# A minibinder on the helical face of a bacterial HEPN protein

The surface covered by this binder belongs to a bacterial HEPN domain-containing protein and consists mainly of helices and a connecting loop. Leucine, isoleucine and phenylalanine side chains form a nonpolar patch there, bordered by lysines, a threonine and acidic residues.

Target sequence: MQEHERWINVAKEDLKVAKCLLPEELFSSVTYHCQQSAEKSLKGYLAFKKHEIIKTHDLTKLVGLCKFFDREFESIFSLAEQLNPFATRFRYPTEFDIPTQEDCEFAIKQSEKIMKFVLKKILETETSQMDIF

Starting binder, 94 residues: SRRARRRLLERMARRFYRAARRFIRRHGVDPSDDQWDGLEDALQYNVDDDDDPDDTDDEVFEDNVIFAYYFFYANGYEFSYDDMYDELEELYGQ

In silico complex, binder last:
């Protein structure tokens, strides 16, 4: 199994966990796993393009790195911006707002869009490489 | 304040960009204007997206080195990360 496939598999697990936790109304856990799924999806793309992975946690920074390889990643910057707060905003157990049901449903959709975009880009690159041969 | 933080990050990004240009010249490569615009945009995005005031100056510097590393790799320049980090740190300190 290639390194990028491992990242995508764990990203899929995080998204599945988020969807499973939503009916249990564990909203902070739902949004956290949505952010984790998006992070791991983007790291999967970077692993696909470059074997060595540099540790970084910020979704918008990860999109910025992906843009060096494919400028169409600009199209998902707003998705990353909207998911970013869900990991950092709930890091400390203080008086921060708890995510709503609507926040969770939004986070799931945004995380799904990021994963689908990454998978599409990996497939397009693999198909283009086959066409050369 | 966020304004003071942003101005600091802008100064750090400009200083880092100068170091990156010196770095690549030392290694005998000359990215196109479009490639340099890409790096400059990414460094500005770090400035625009930084909402975490807990990041130290060293952490900001490391994020910029990571951006430069991927930028150079994507454009066909394969440097050792540790060697690149050390040289950029020296150039940045000048």
């Amino acid at each position: 199994m290639q390194e990028h496939e491992r990242w995508i598999n764990v990203a899929k697990e995080d998204l599945k966990v988020a969807k499973c936790l939503l009916p249990e109304e564990l909203f902070s856990s739902v949004t956290y796993h949505c952010q984790q799924s998006a992070e791991k999806s983007l790291k999967g793309y970077l692993a696909f393009k470059k074997h060595e992975i540099i540790k970084t946690h910020d979704l918008t920074k990860l999109v910025g790195l992906c843009k060096f390889f494919d400028r169409e990643f600009e199209s998902i910057f707003s998705l990353a911006e909207q998911l970013n707060p869900f990991a950092t905003r709930f890091r400390y157990p203080t008086e921060f707002d708890i995510p709503t049901q609507e926040d969770c449903e939004f986070a799931i959709k945004q995380s799904e869009k990021i994963m689908k975009f990454v998978l599409k880009k990996i497939l397009e690159t693999e198909t283009s490489q086959m066409d050369i041969f | 304040s966020r304004r003071a933080r942003r101005r600091l990050l802008e100064r750090m990004a400009r200083r880092f960009y100068r170091a990156a240009r010196r770095f690549i010249r030392r290694h005998g490569v000359d990215p196109s204007d479009d490639q340099w615009d890409g790096l400059e945009d990414a460094l500005q995005y770090n400035v625009d997206d930084d909402d975490d005031p807990d990041d130290t100056d060293d952490e900001v510097f490391e994020d910029n080195v990571i951006f430069a590393y991927y930028f150079f790799y994507a454009n066909g320049y394969e440097f050792s990360y540790d060697d690149m980090y050390d040289e950029l740190e020296e150039l940045y300190g000048q």

The binder's third helix lies across the patch, placing I66, F67, Y70, F71, Y73 and A74 against a surface that includes target I54, L65, F68 and F69. Alongside it, the second helix brings A42 to target F68, and Y45 and D49 to target T60.

All structures here are predictions, and the outcomes are computed from their interfaces rather than measured. Each candidate is made from, and compared with, the best design so far, called the baseline.

## 1. Y to R at position 70

Changing Y to R at position 70 is strongly disfavored by the calculation. In the baseline, this tyrosine lies among target L46, K50, I54, L65, F68 and F69 and hydrogen-bonds to the backbone of target E52 and I54. With arginine, the binder cannot be placed reliably. A flexible, charged side chain probably suits this largely nonpolar site poorly.

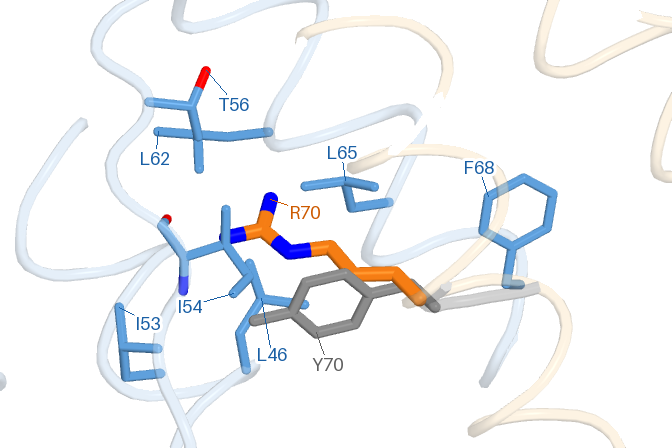
Y to R at position 70, laid onto the earlier design's pose, with the old side chain gray, the new one orange, and target residues including L46, I54, L65 and F68 blue. These views use one predicted model apiece and draw its polar contacts as dashes; a bond that most other predictions lack is treated as absent in the text.

## 2. Y to E at position 70

With Y to E at position 70, the modelled interaction gets much weaker, and again no dependable binding arrangement emerges. Since either charge fares badly, the likely cause is loss of the tyrosine's fit and backbone hydrogen bonds. The starting design remains the baseline.

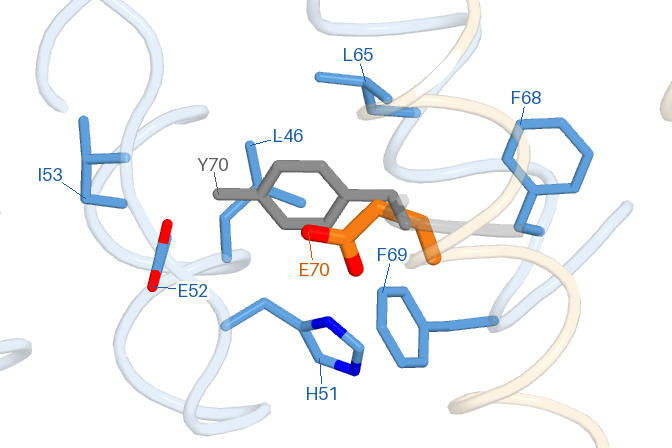
Y to E at position 70, with target L46, E52, L65, F68 and F69.

## 3. Y to E at position 73

The calculation heavily disfavors Y to E at position 73. The original ring rests against target K50 and F69, whereas the candidate's placement is too uncertain to assign contacts. Glutamate could in principle pair with the lysine, but that prospect apparently does not replace an aromatic surface.

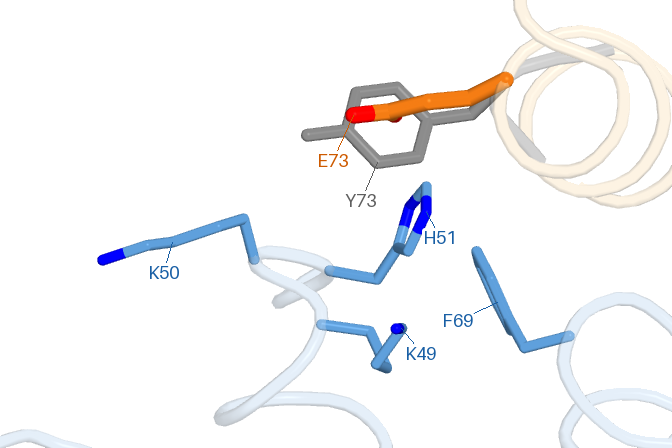
Y to E at position 73, beside target K49, K50, H51 and F69.

## 4. A to R at position 4 and D to Q at position 55

Together, A to R at position 4 and D to Q at position 55 make the modelled interaction stronger. Position 4, in the first helix, has no persistent target contact in either form, and loop position 55 only grazes target K61 before and after. Binder D63 stops packing against target K61, and binder F67 against target G64. These contacts do not explain the gain, and neither change can be credited alone. Both enter the baseline.

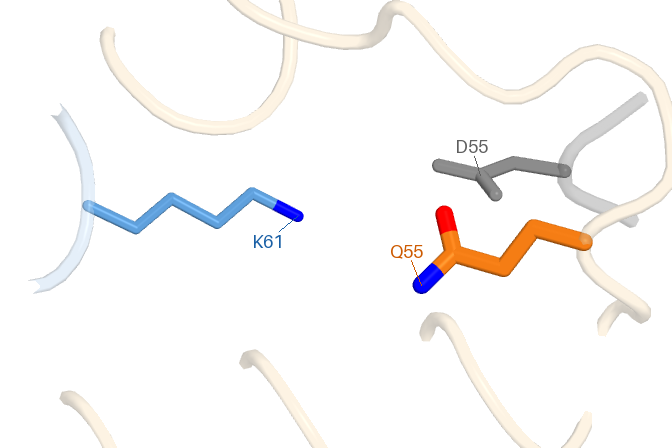
D to Q at position 55, near target K61.

## 5. Y to F at position 70

The change of Y to F at position 70 greatly weakens the modelled interaction. In the current baseline, the tyrosine touches target K50, I53, I54, L65 and F69 and hydrogen-bonds to the backbone of target H51 and I53. Phenylalanine lacks only the hydroxyl, yet yields no trustworthy complex. This suggests that the hydroxyl's bonds to the target loop help locate the binder.

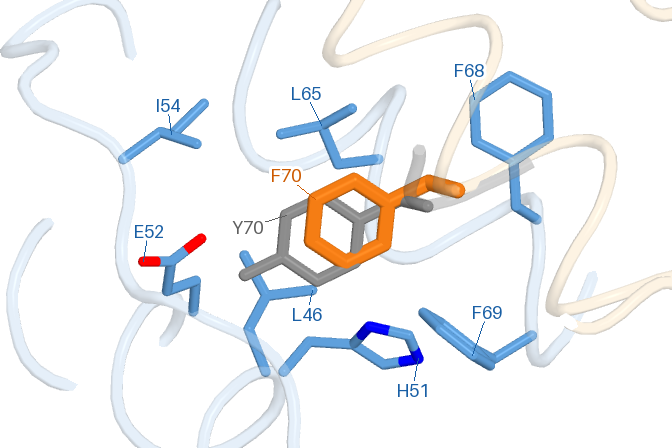
Y to F at position 70, with target H51, E52, I54, L65 and F69.

## 6. D to N at position 49

D to N at position 49 is strongly favored by the calculation and is carried forward. The aspartate hydrogen-bonds to target T60 but sits close to another negative charge, target D58. Asparagine instead settles against target T60 and F77. Elsewhere, binder D52 gains a salt bridge to target R91, binder D54 hydrogen-bonds to target Y92, and binder F67 regains target G64. A neutral amide of similar size plausibly relieves repulsion and lets the neighboring acidic loop approach.

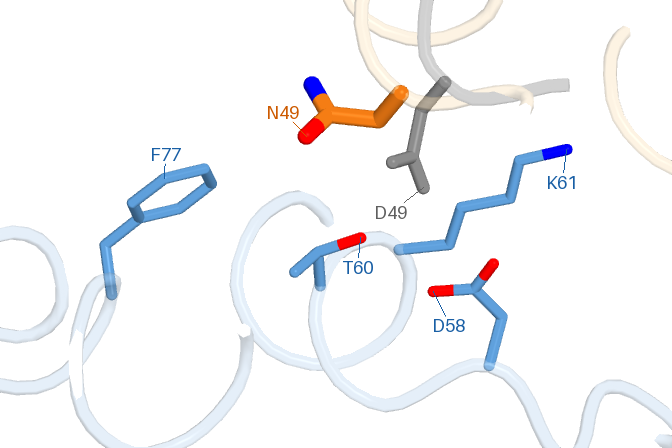
D to N at position 49, among target D58, T60, K61 and F77.

## 7. Y to K at position 69

The modelled interaction becomes far weaker with Y to K at position 69. This third-helix tyrosine lies against target K50 and E52 and hydrogen-bonds to the latter. The lysine candidate has no reliable docking geometry. Loss of the ring, or a positive charge beside target K50, may outweigh any attraction to E52.

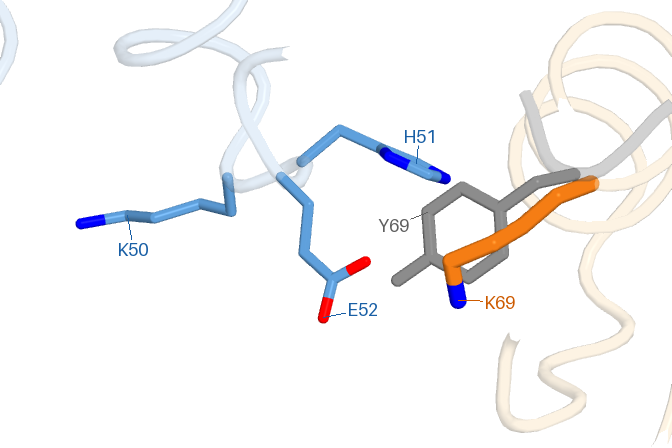
Y to K at position 69, next to target K50, H51 and E52.

## 8. A to M at position 74

A to M at position 74 is disfavored by a wide margin in the calculation. Methionine touches target F68 and F69 just as alanine does, but the links from binder D52 and D54 to target R91 and Y92 disappear. The longer side chain may act as a wedge, shifting the binder where alanine allows a close approach.

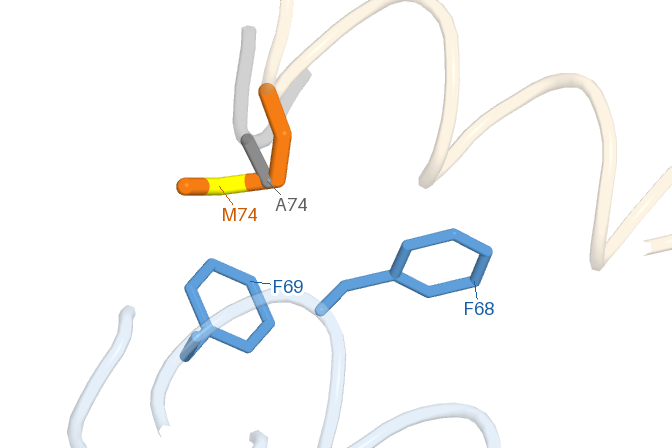
A to M at position 74, against target F68 and F69.

## 9. N to H at position 49 and Y to Q at position 73

Combining N to H at position 49 with Y to Q at position 73 leaves the modelled interaction much weaker. Histidine keeps target F77 but loses T60, while glutamine keeps target K50 but loses F69. Binder Y45 also stops packing against target T60 and F77, and binder D54 loses its bond to target Y92. This candidate alone cannot apportion the damage.

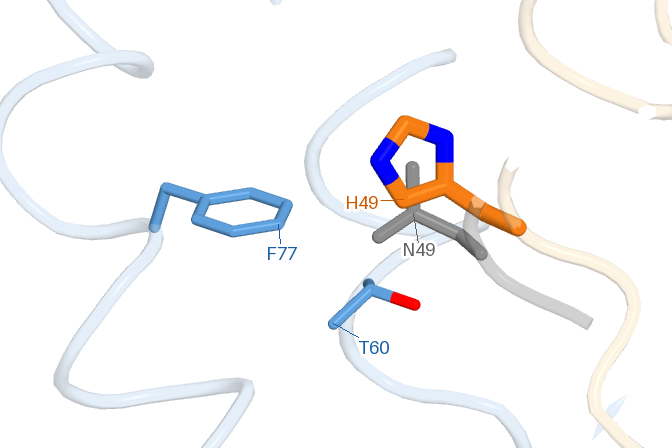
N to H at position 49, with target T60 and F77.

## 10. Y to Q at position 73

On its own, Y to Q at position 73 is sharply disfavored by the calculation. Glutamine again retains target K50 and gives up F69. Binder Y69 and Y70 pick up target I53, while the bond from binder D54 to target Y92 is lost. This change thus suffices for a large loss and, like glutamate earlier, points to the value of a ring against target F69.

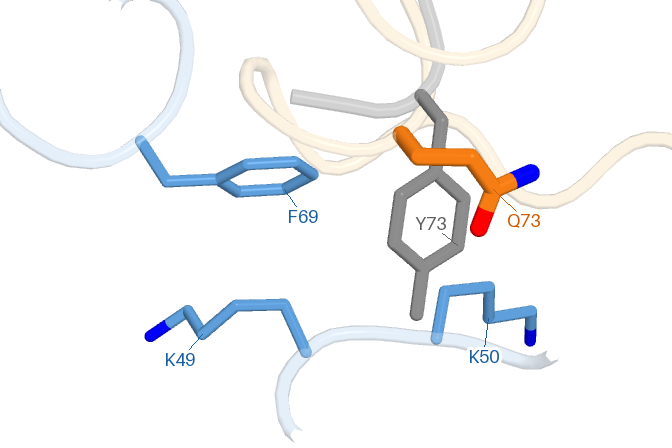
Y to Q at position 73, with target K49, K50 and F69.

## 11. Y to W at position 45

The modelled interaction gets weaker with Y to W at position 45. Tryptophan preserves the hydrogen bond to the backbone of target T60 and the contacts with G64 and F77, but trades packing against T60 for K67. The binder loop loses its links to target R91 and Y92, perhaps because the larger ring displaces the second helix. Tyrosine stays.

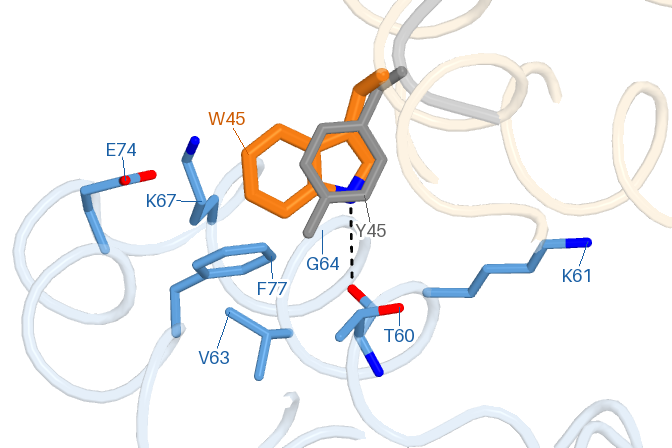
Y to W at position 45, with target T60, G64, K67 and F77.

## 12. A to V at position 42 and Y to M at position 45

A to V at position 42, paired with Y to M at position 45, leaves the modelled interaction essentially unchanged. Valine adds target G64 to alanine's contact with F68, which binder L39 now reaches too. Methionine keeps target G64 and F77 but lets go of T60. Binder D54 and F67 lose target Y92 and G64, respectively. Gains and losses may cancel, and the baseline is retained.

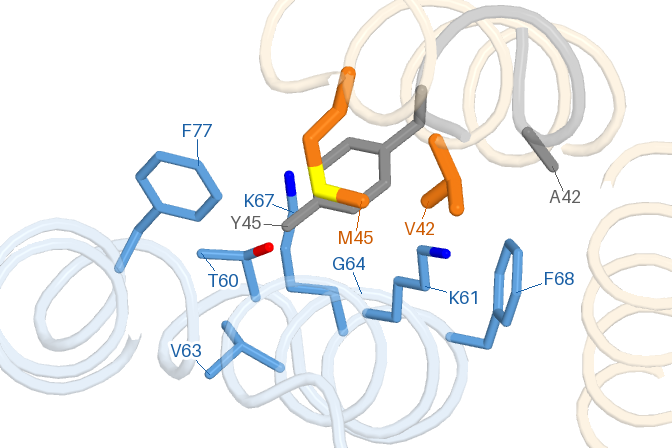
A to V at position 42 and Y to M at position 45, with target T60, G64, F68 and F77.

## 13. F to D at position 67

The calculation strongly disfavors F to D at position 67. Phenylalanine spans target K61, G64, L65 and F68. Aspartate forms a salt bridge with K61 and still touches F68, but leaves G64 and L65, and contacts shift at binder Y45 and N49. The ion pair seems poor compensation for the lost nonpolar cover.

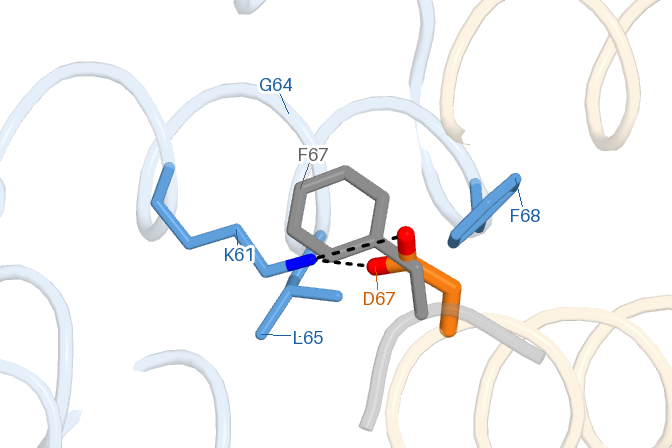
F to D at position 67, facing target K61, G64, L65 and F68.

## 14. I to V at position 66 and F to S at position 67

With I to V at position 66 and F to S at position 67, the modelled interaction weakens. Valine maintains isoleucine's contacts with target I54 and L65, whereas serine only brushes target L65 and F68. Binder D51 gains a hydrogen bond to target N84. The missing ring is a plausible cause, although the two changes are not tested separately.

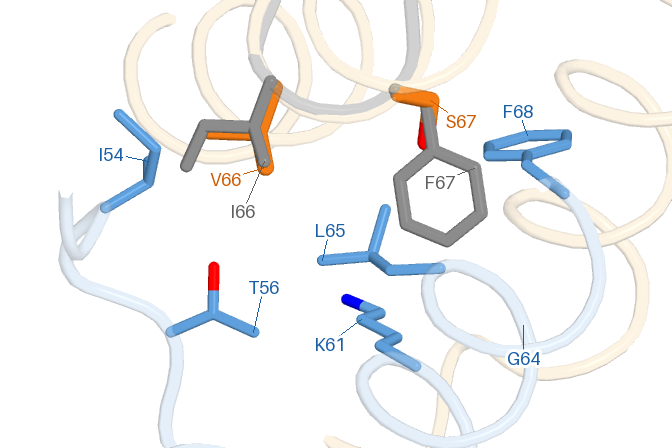
I to V at position 66 and F to S at position 67, with target I54, K61, L65 and F68.

## 15. N to L at position 46

N to L at position 46 is favored by the calculation and joins the baseline. This second-helix asparagine scarcely reaches target K61, while leucine rests against it. Lysine carries its charge at the end of a hydrocarbon chain, which probably offers leucine a useful nonpolar surface.

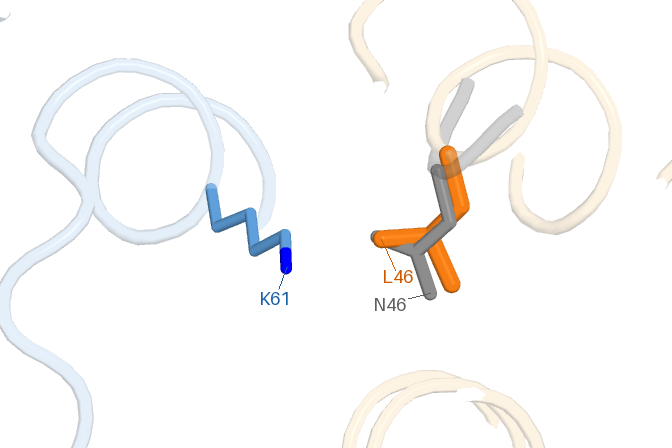
N to L at position 46, beside target K61.

## 16. F to I at position 67

Changing F to I at position 67 makes the modelled interaction far weaker. Isoleucine holds target L65 and F68 but loses K61 and G64, and binder I66 parts from target I54. Hydrophobicity alone appears insufficient, since the branched side chain lacks the ring's reach and flat face. Phenylalanine is kept.

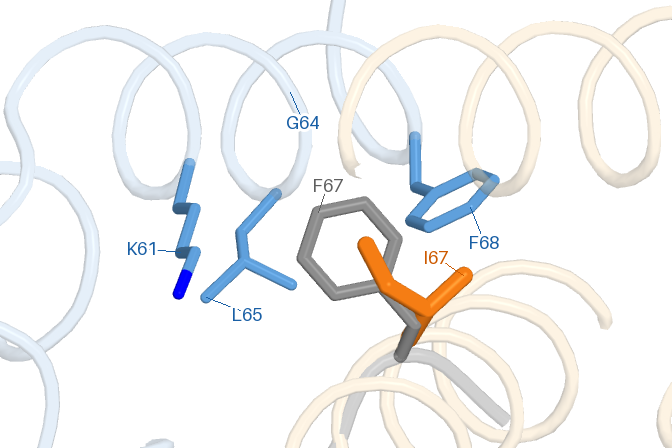
F to I at position 67, with target K61, G64, L65 and F68.

## The resulting design and the target's preferences

Candidate 15 is the best overall, with a modelled interaction far stronger than that of the start and a confidently predicted interface. It carries A to R at position 4, N to L at position 46, D to N at position 49 and D to Q at position 55.

Final binder: SRRRRRRLLERMARRFYRAARRFIRRHGVDPSDDQWDGLEDALQYLVDNDDDPDQTDDEVFEDNVIFAYYFFYANGYEFSYDDMYDELEELYGQ

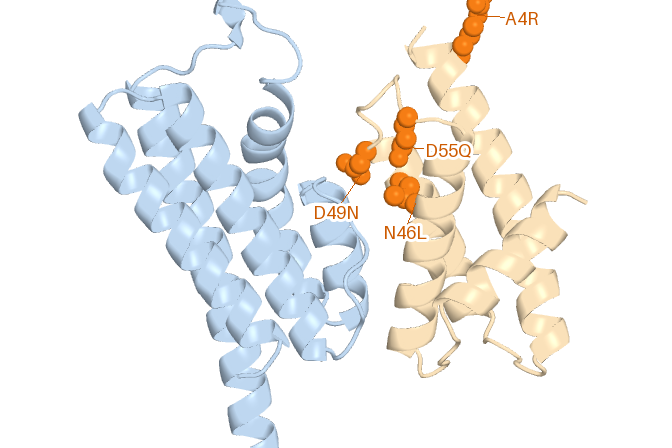
The whole final complex, with the target pale blue, the binder pale orange and side chains that differ from the start as orange spheres.

The predictions favor an aromatic face on the binder's third helix: F67 spanning the target helix from K61 to F68, Y70 offering its ring to the nonpolar patch and its hydroxyl to the loop backbone, and Y73 against target F69. Tyrosine is also preferred to lysine at position 69, and small alanine to methionine at position 74.

On the second helix, they favor neutral asparagine at position 49, near target D58, and leucine at position 46, against target K61. Position 45 prefers tyrosine to tryptophan, although methionine is tolerated alongside valine at position 42. R4 and Q55 are supported only as a pair, with no clear structural explanation.

The calculations argue against replacing the third helix's rings with charged or smaller side chains, removing the hydroxyl of Y70, adding bulk at position 74, or placing a negative charge at position 49.